# Designing a minibinder against a RinA family phage transcriptional regulator

The binder covers a mostly helical surface on a RinA family phage transcriptional regulator from Peptostreptococcus, where nonpolar side chains lie among charged ones. The binder has 63 residues and meets this surface with its first and third helices.

Target sequence: MTAKEYLSRKYNLDKLIESMEYQLLELETMIHGGAINYGDKIQTSGRSSTEGLMCKAVDLKSQINDRIKEKLLVIEEIMITISRVGDNTLEYILLERYVHYKEWEKIAIELGYNIRHIYKLHRESLEKIQKIIDENIV

Starting binder sequence: SFEDMTRAERLEYVKERTRKMTTREEVRRYKAQAFEEWKAAGLSIAMAKILEFLFYVAEVRAQ

Folding the sequences together gives this model.
Amino acid sequence: MTAKEYLSRKYNLDKLIESMEYQLLELETMIHGGAINYGDKIQTSGRSSTEGLMCKAVDLKSQINDRIKEKLLVIEEIMITISRVGDNTLEYILLERYVHYKEWEKIAIELGYNIRHIYKLHRESLEKIQKIIDENIV
Amino acid sequence: SFEDMTRAERLEYVKERTRKMTTREEVRRYKAQAFEEWKAAGLSIAMAKILEFLFYVAEVRAQ
């Protein structure tokens, strides 16, 4: 696993959870809005479809909760790995970019560097993370 | 001792100690002590944010 892939795991979980939450909203709208009726009062199929959607919503809620718990552990792991870099500037760049999703230009302004220097420091930070994760992969 | 640890080792120590705490009162009390110790030893912006997150996770876990 590359350092960038390792550090991007929070972003990937954020996007997965967002997608699952949107799917849940759609399911709950269908359940409560009656969007899947075969016309009003069709008694042979509509009830079965609603019960199926309700089961899917329960399963999806459970999956979302599991992903949120996973996300907290992943963030904790990433942050501790960042702390092993041992350089205040490199740690700040990694934390603000990969955990807080701060734009490169804003990071550069905050640190008083031009953008080219930030890209150089970012590459250096990734090399250090790569060494750390390579030593810890079992 | 605390002064002999790397920053990463100090974070692991905090993580392990808070894992054993079961009440938010315990966690909050330790958080105050930990931040004072870290500030005295030199606390970067990145480390402060990481430390805050570890205590957030501990508070969520605790009752």

All structures and binding outcomes here are computed predictions, not laboratory measurements.

1. Binder Ile50, in helix 3, rests against target Met79 and Leu95. Is there any binding benefit from Ile50Gln? None: it is a large predicted liability, and the starting design remains the running best. No reliable bound arrangement emerges, probably because a polar amide suits these nonpolar neighbours poorly.

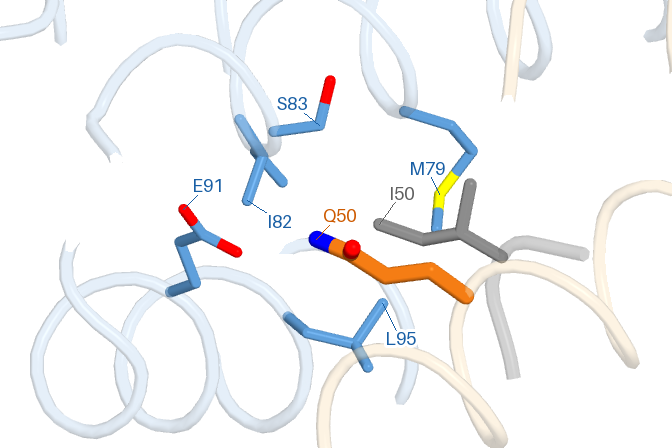
Ile50Gln near target Met79 and Leu95, with the old side chain gray, the new one orange and target residues blue. In every panel, a dashed line is a polar contact in that particular model; the text goes by what most predictions agree on, which may be fewer bonds.

2. In helix 1, binder Arg7 grazes target Asn88, while binder Lys15 forms a salt bridge with target Glu76. Does the binder bind better with Arg7Lys and Lys15Val? Yes, predicted binding improves, and this design becomes the running best. Lys7 contacts target Ser83 and pairs with Glu91. Val15 lies against target Glu76, whose salt bridge passes to binder Arg19. The new charge pairs may help, but neither substitution can be credited alone.

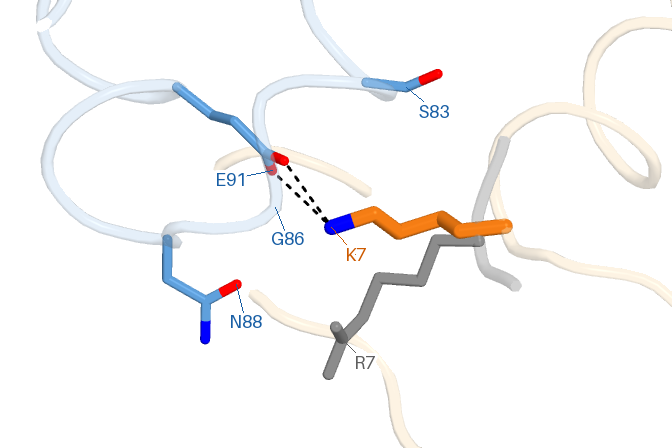
Arg7Lys beside target Ser83, Asn88 and Glu91.

3. Binder Met47, in helix 3, touches target Ser83. Following Met47Ser, how does the binder compare with the running best? It is predicted to bind comparably, and Met47 stays. Ser47 makes no lasting contact, but binder Ile50 now reaches target Ser83, perhaps compensating.

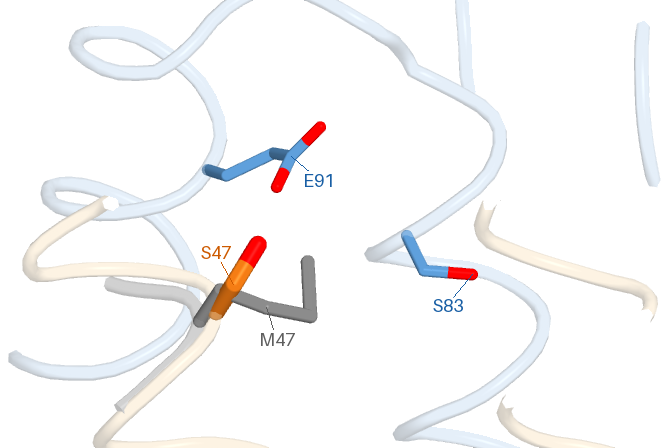
Met47Ser beside target Ser83 and Glu91.

4. Binder Leu54, in helix 3, lies against target Glu76 and Met79. Does the Leu54Lys design still hold on as well? No, its predicted hold is far weaker, and it is dropped. The binder finds no dependable placement. Although lysine could pair with glutamate, leucine's nonpolar packing seems to matter more.

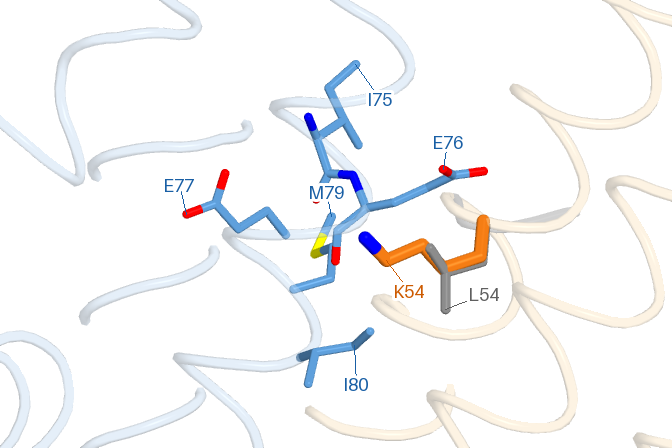
Leu54Lys overlaid on the earlier design's pose, near target Glu76 and Met79.

5. Binder Ala8, in helix 1, touches target Arg84, and binder Arg61, in helix 3, pairs with target Glu76. Is anything gained from Ala8Asp and Arg61Lys? No, they are a predicted liability and are discarded. Asp8 only brushes Arg84, Lys61 contacts target Leu72 instead of Glu76, and binder Glu12 loses its salt bridge to Arg84. Losing two charge pairs may explain the decline, though neither substitution is isolated.

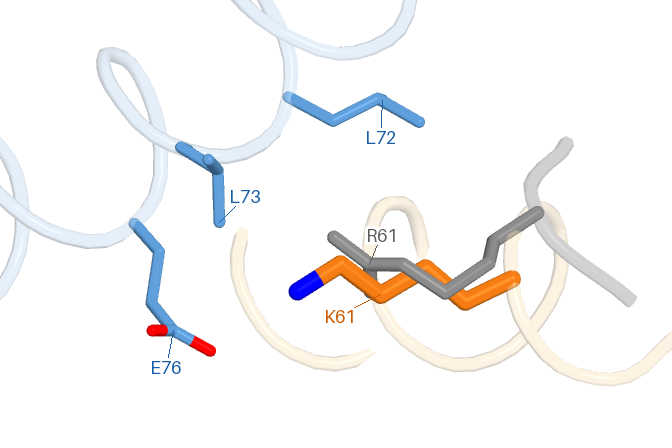
Arg61Lys beside target Leu72, Leu73 and Glu76.

6. Binder Lys7 engages target Ser83 and Glu91, while Val57, in binder helix 3, sits against target Leu72, Ile75 and Glu76. Is binding better with Lys7Gln and Val57Phe? No, it is predicted to be far worse, and neither is kept. Gln7 lacks the salt bridge, Phe57 retains only Leu72 and Ile75, and binder Phe53, Leu54 and Val60 each lose a contact. The bulky ring may disturb how helix 3 sits.

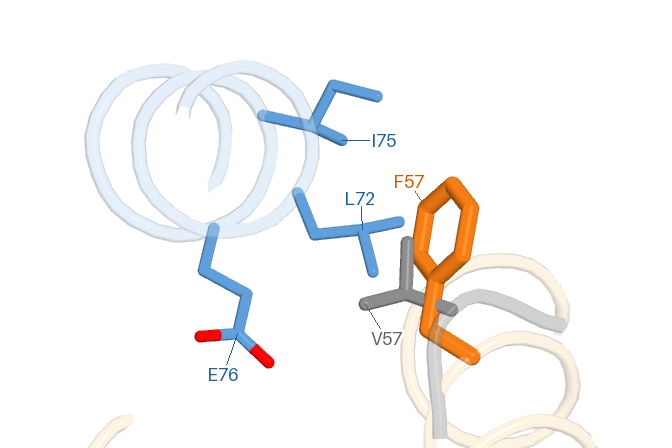
Val57Phe beside target Leu72, Ile75 and Glu76.

7. Lys7Thr alone replaces the same binder lysine, the partner of target Ser83 and Glu91. How does this design compare with the running best? Its computed binding is comparable, and Lys7 stays. Thr7 merely skims Ser83, so the salt bridge appears dispensable. That casts suspicion on Val57Phe in the previous design, without proving it responsible.

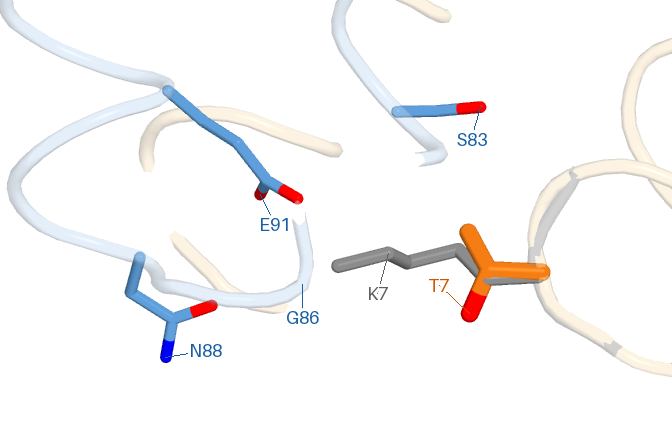
Lys7Thr beside target Ser83, Asn88 and Glu91.

8. Binder Ala46, in helix 3, nestles against target Glu91 and Tyr92. Does the Ala46Phe design hold on as well as before? No, it is predicted to hold less well and is set aside. Phe46 touches target Glu91 and Leu95, while binder Ile45, Lys49 and Ile50 lose contacts with target Tyr92, Glu96 and Leu95, respectively. The ring probably crowds its neighbours.

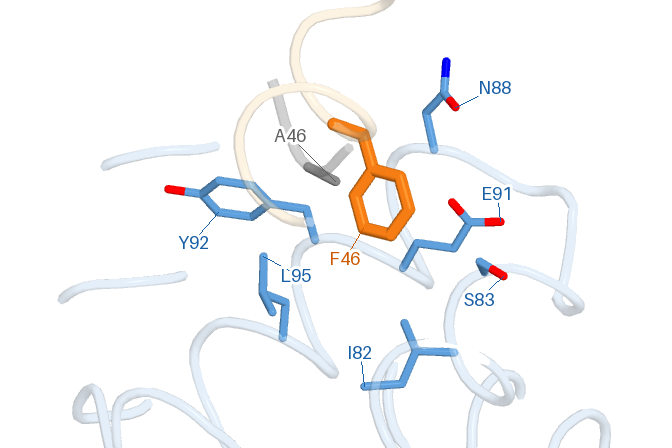
Ala46Phe beside target Glu91, Tyr92 and Leu95.

9. In helix 3, binder Ile45 touches target Tyr92, and binder Leu54 meets target Glu76 and Met79. Do Ile45Arg and Leu54Asn bring any benefit? None: the pair is a severe predicted liability and is dropped. Arg45 still touches Tyr92, whereas Asn54 keeps only Met79. Harm from replacing leucine would fit the Leu54Lys result, although Arg45 may contribute.

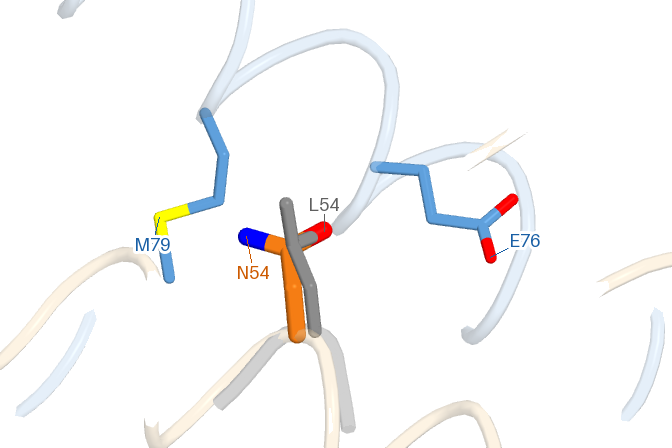
Leu54Asn beside target Glu76 and Met79.

10. Binder Arg19, in helix 1, forms a salt bridge with target Glu76. Does the binder bind better with Arg19His? Yes, modelled binding is better, making this the running best. His19 both hydrogen bonds to Glu76 and rests against it. Binder Leu11, Phe53 and Arg61 gain contacts with target Ile80, His100 and Leu72, respectively, suggesting that the shorter side chain lets both helices settle more closely.

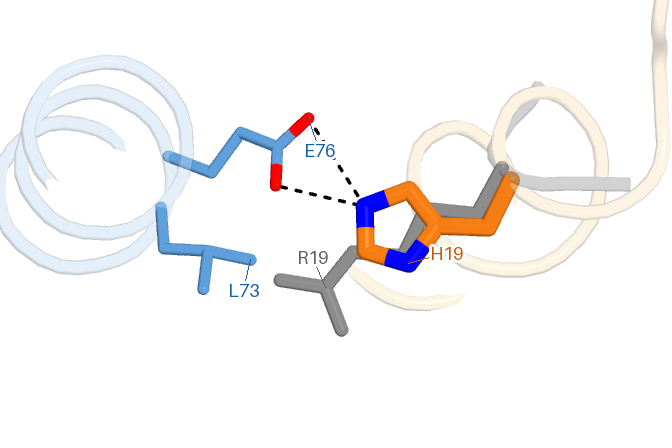
Arg19His beside target Leu73 and Glu76.

11. Binder Phe53, in helix 3, spans target Lys10, Ile75, Met79, Val99 and His100. After Phe53Ile, how does binding compare with the running best? It is predicted to be similar, and Phe53 stays. Ile53 touches only Met79, and the contacts do not explain why so little changes.

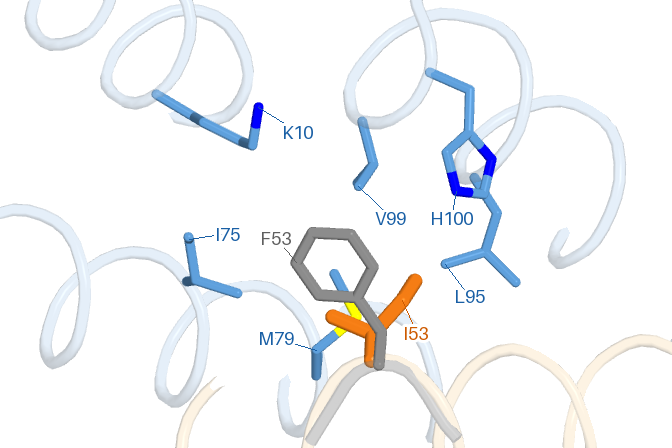
Phe53Ile among target Lys10, Ile75, Met79, Val99 and His100.

12. Binder Glu52, in helix 3, has no persistent contact with the target. Does the Glu52Gly design hold on as well? Yes, just as well in the prediction, and the running best is unchanged. Gly52 likewise stays out of the interface, which probably explains the tolerance, even though glycine tends to weaken helices.

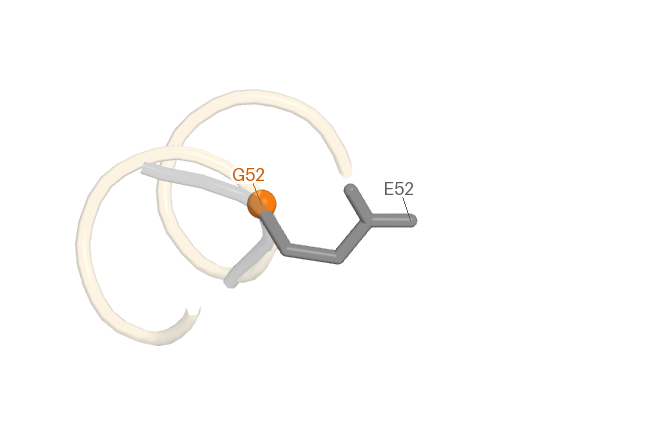
Glu52Gly, with no target residue near enough to draw.

13. Binder Leu11, in helix 1, leans on target Ile80. Is there any benefit from Leu11Asn? None: predicted binding falls sharply, and Leu11 stays. Asn11 hydrogen bonds to target Ser83, and binder Lys7 to target Asn88. These bonds apparently cannot repay the cost of placing a polar amide beside a nonpolar patch.

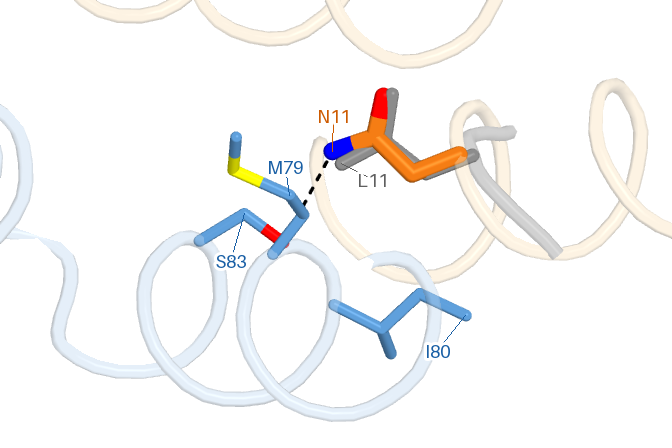
Leu11Asn beside target Met79, Ile80 and Ser83.

14. Binder Ala8 and Leu11 contact target Arg84 and Ile80, respectively. Does binding improve with Ala8Gly and Leu11Ala? No, it is computed to be worse, and both are discarded. Ala11 still reaches Ile80, but Gly8 only grazes target Ile80, Ser83 and Arg84. Trimming both side chains may thin the packing, and glycine may loosen helix 1.

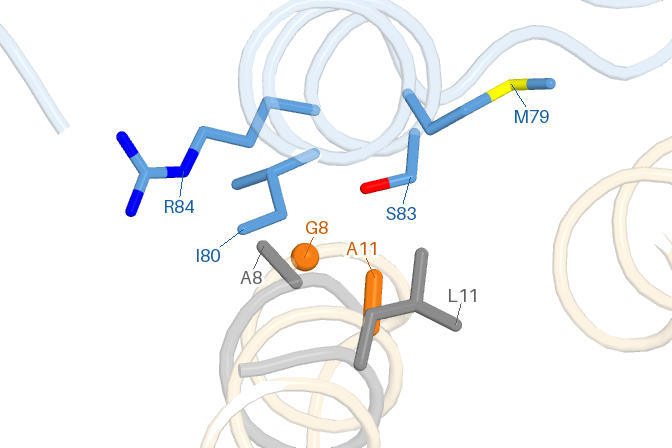
Ala8Gly and Leu11Ala beside target Met79, Ile80, Ser83 and Arg84.

15. Binder Leu11 touches target Ile80, while Tyr30, in binder helix 2, makes no regular target contact. With Leu11Ala and Tyr30Met, how does the design compare with the running best? Predicted binding is comparable, and neither is adopted. Ala11 keeps the Ile80 contact, binder Val15 joins it, and Met30 stays uninvolved. This hints that Ala8Gly causes the previous decline, and that Leu11Asn suffers from polarity more than from lost bulk.

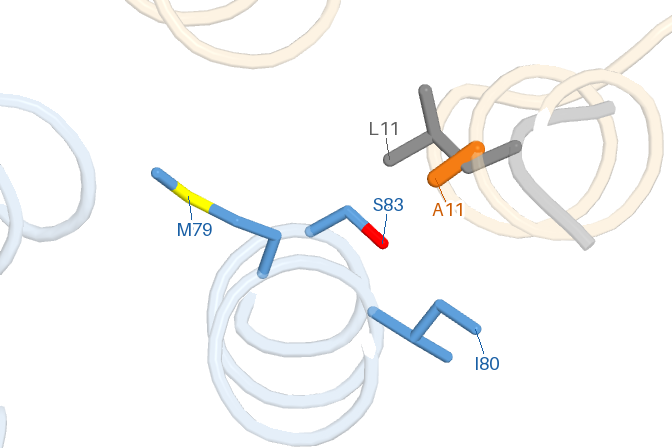
Leu11Ala beside target Met79, Ile80 and Ser83.

16. Binder Lys49, in helix 3, touches target Leu95 and pairs with Glu96, close to the target's like-charged Lys102. Binder Leu54 meets target Glu76 and Met79. Does the design with Lys49Leu and Leu54Ile hold on as well? No, its predicted hold is far weaker, and it is dropped. No trustworthy complex emerges. The lost salt bridge, isoleucine's different branching, or both could be responsible.

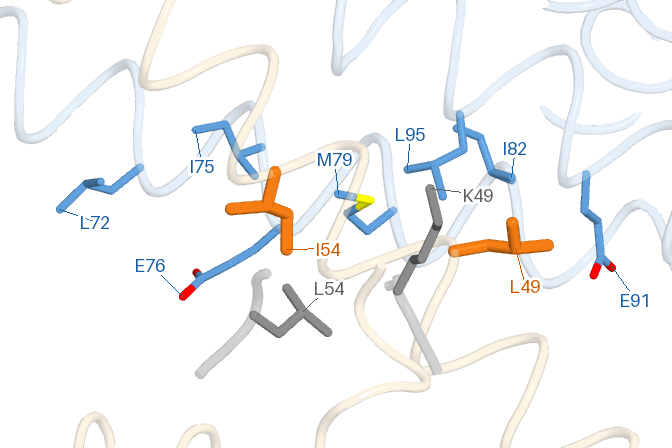
Lys49Leu and Leu54Ile overlaid on the earlier design's pose, near target Glu76, Met79 and Leu95.

The best overall is design 10, which carries Arg7Lys, Lys15Val and Arg19His. It is predicted to bind better than the start, with a confidently modelled interface.

Final binder sequence: SFEDMTKAERLEYVVERTHKMTTREEVRRYKAQAFEEWKAAGLSIAMAKILEFLFYVAEVRAQ

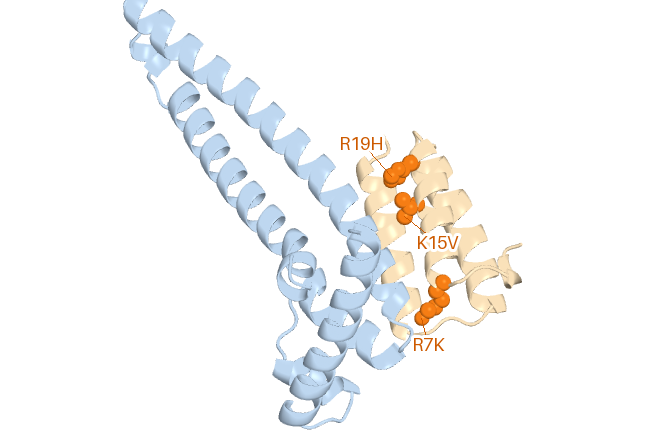
The final complex, with the target pale blue, the binder pale orange and the Arg7Lys, Lys15Val and Arg19His side chains as orange spheres.

The predictions favor a nonpolar centre on binder helix 3, with Ile50 against target Met79 and Leu95, and Leu54 against target Glu76 and Met79. Around it, they favor a small residue at binder position 46 and, less certainly because these change only in pairs, Lys49, Val57 and Arg61. On binder helix 1, they favor histidine at 19 facing target Glu76, a nonpolar side chain at 11 facing target Ile80, and probably Ala8 and Val15. Binder positions 7, 47, 52 and 53 each tolerate the single substitution tried. The changes to avoid are polar side chains at binder positions 11, 50 and 54, and a bulky ring at 46 or, probably, at 57.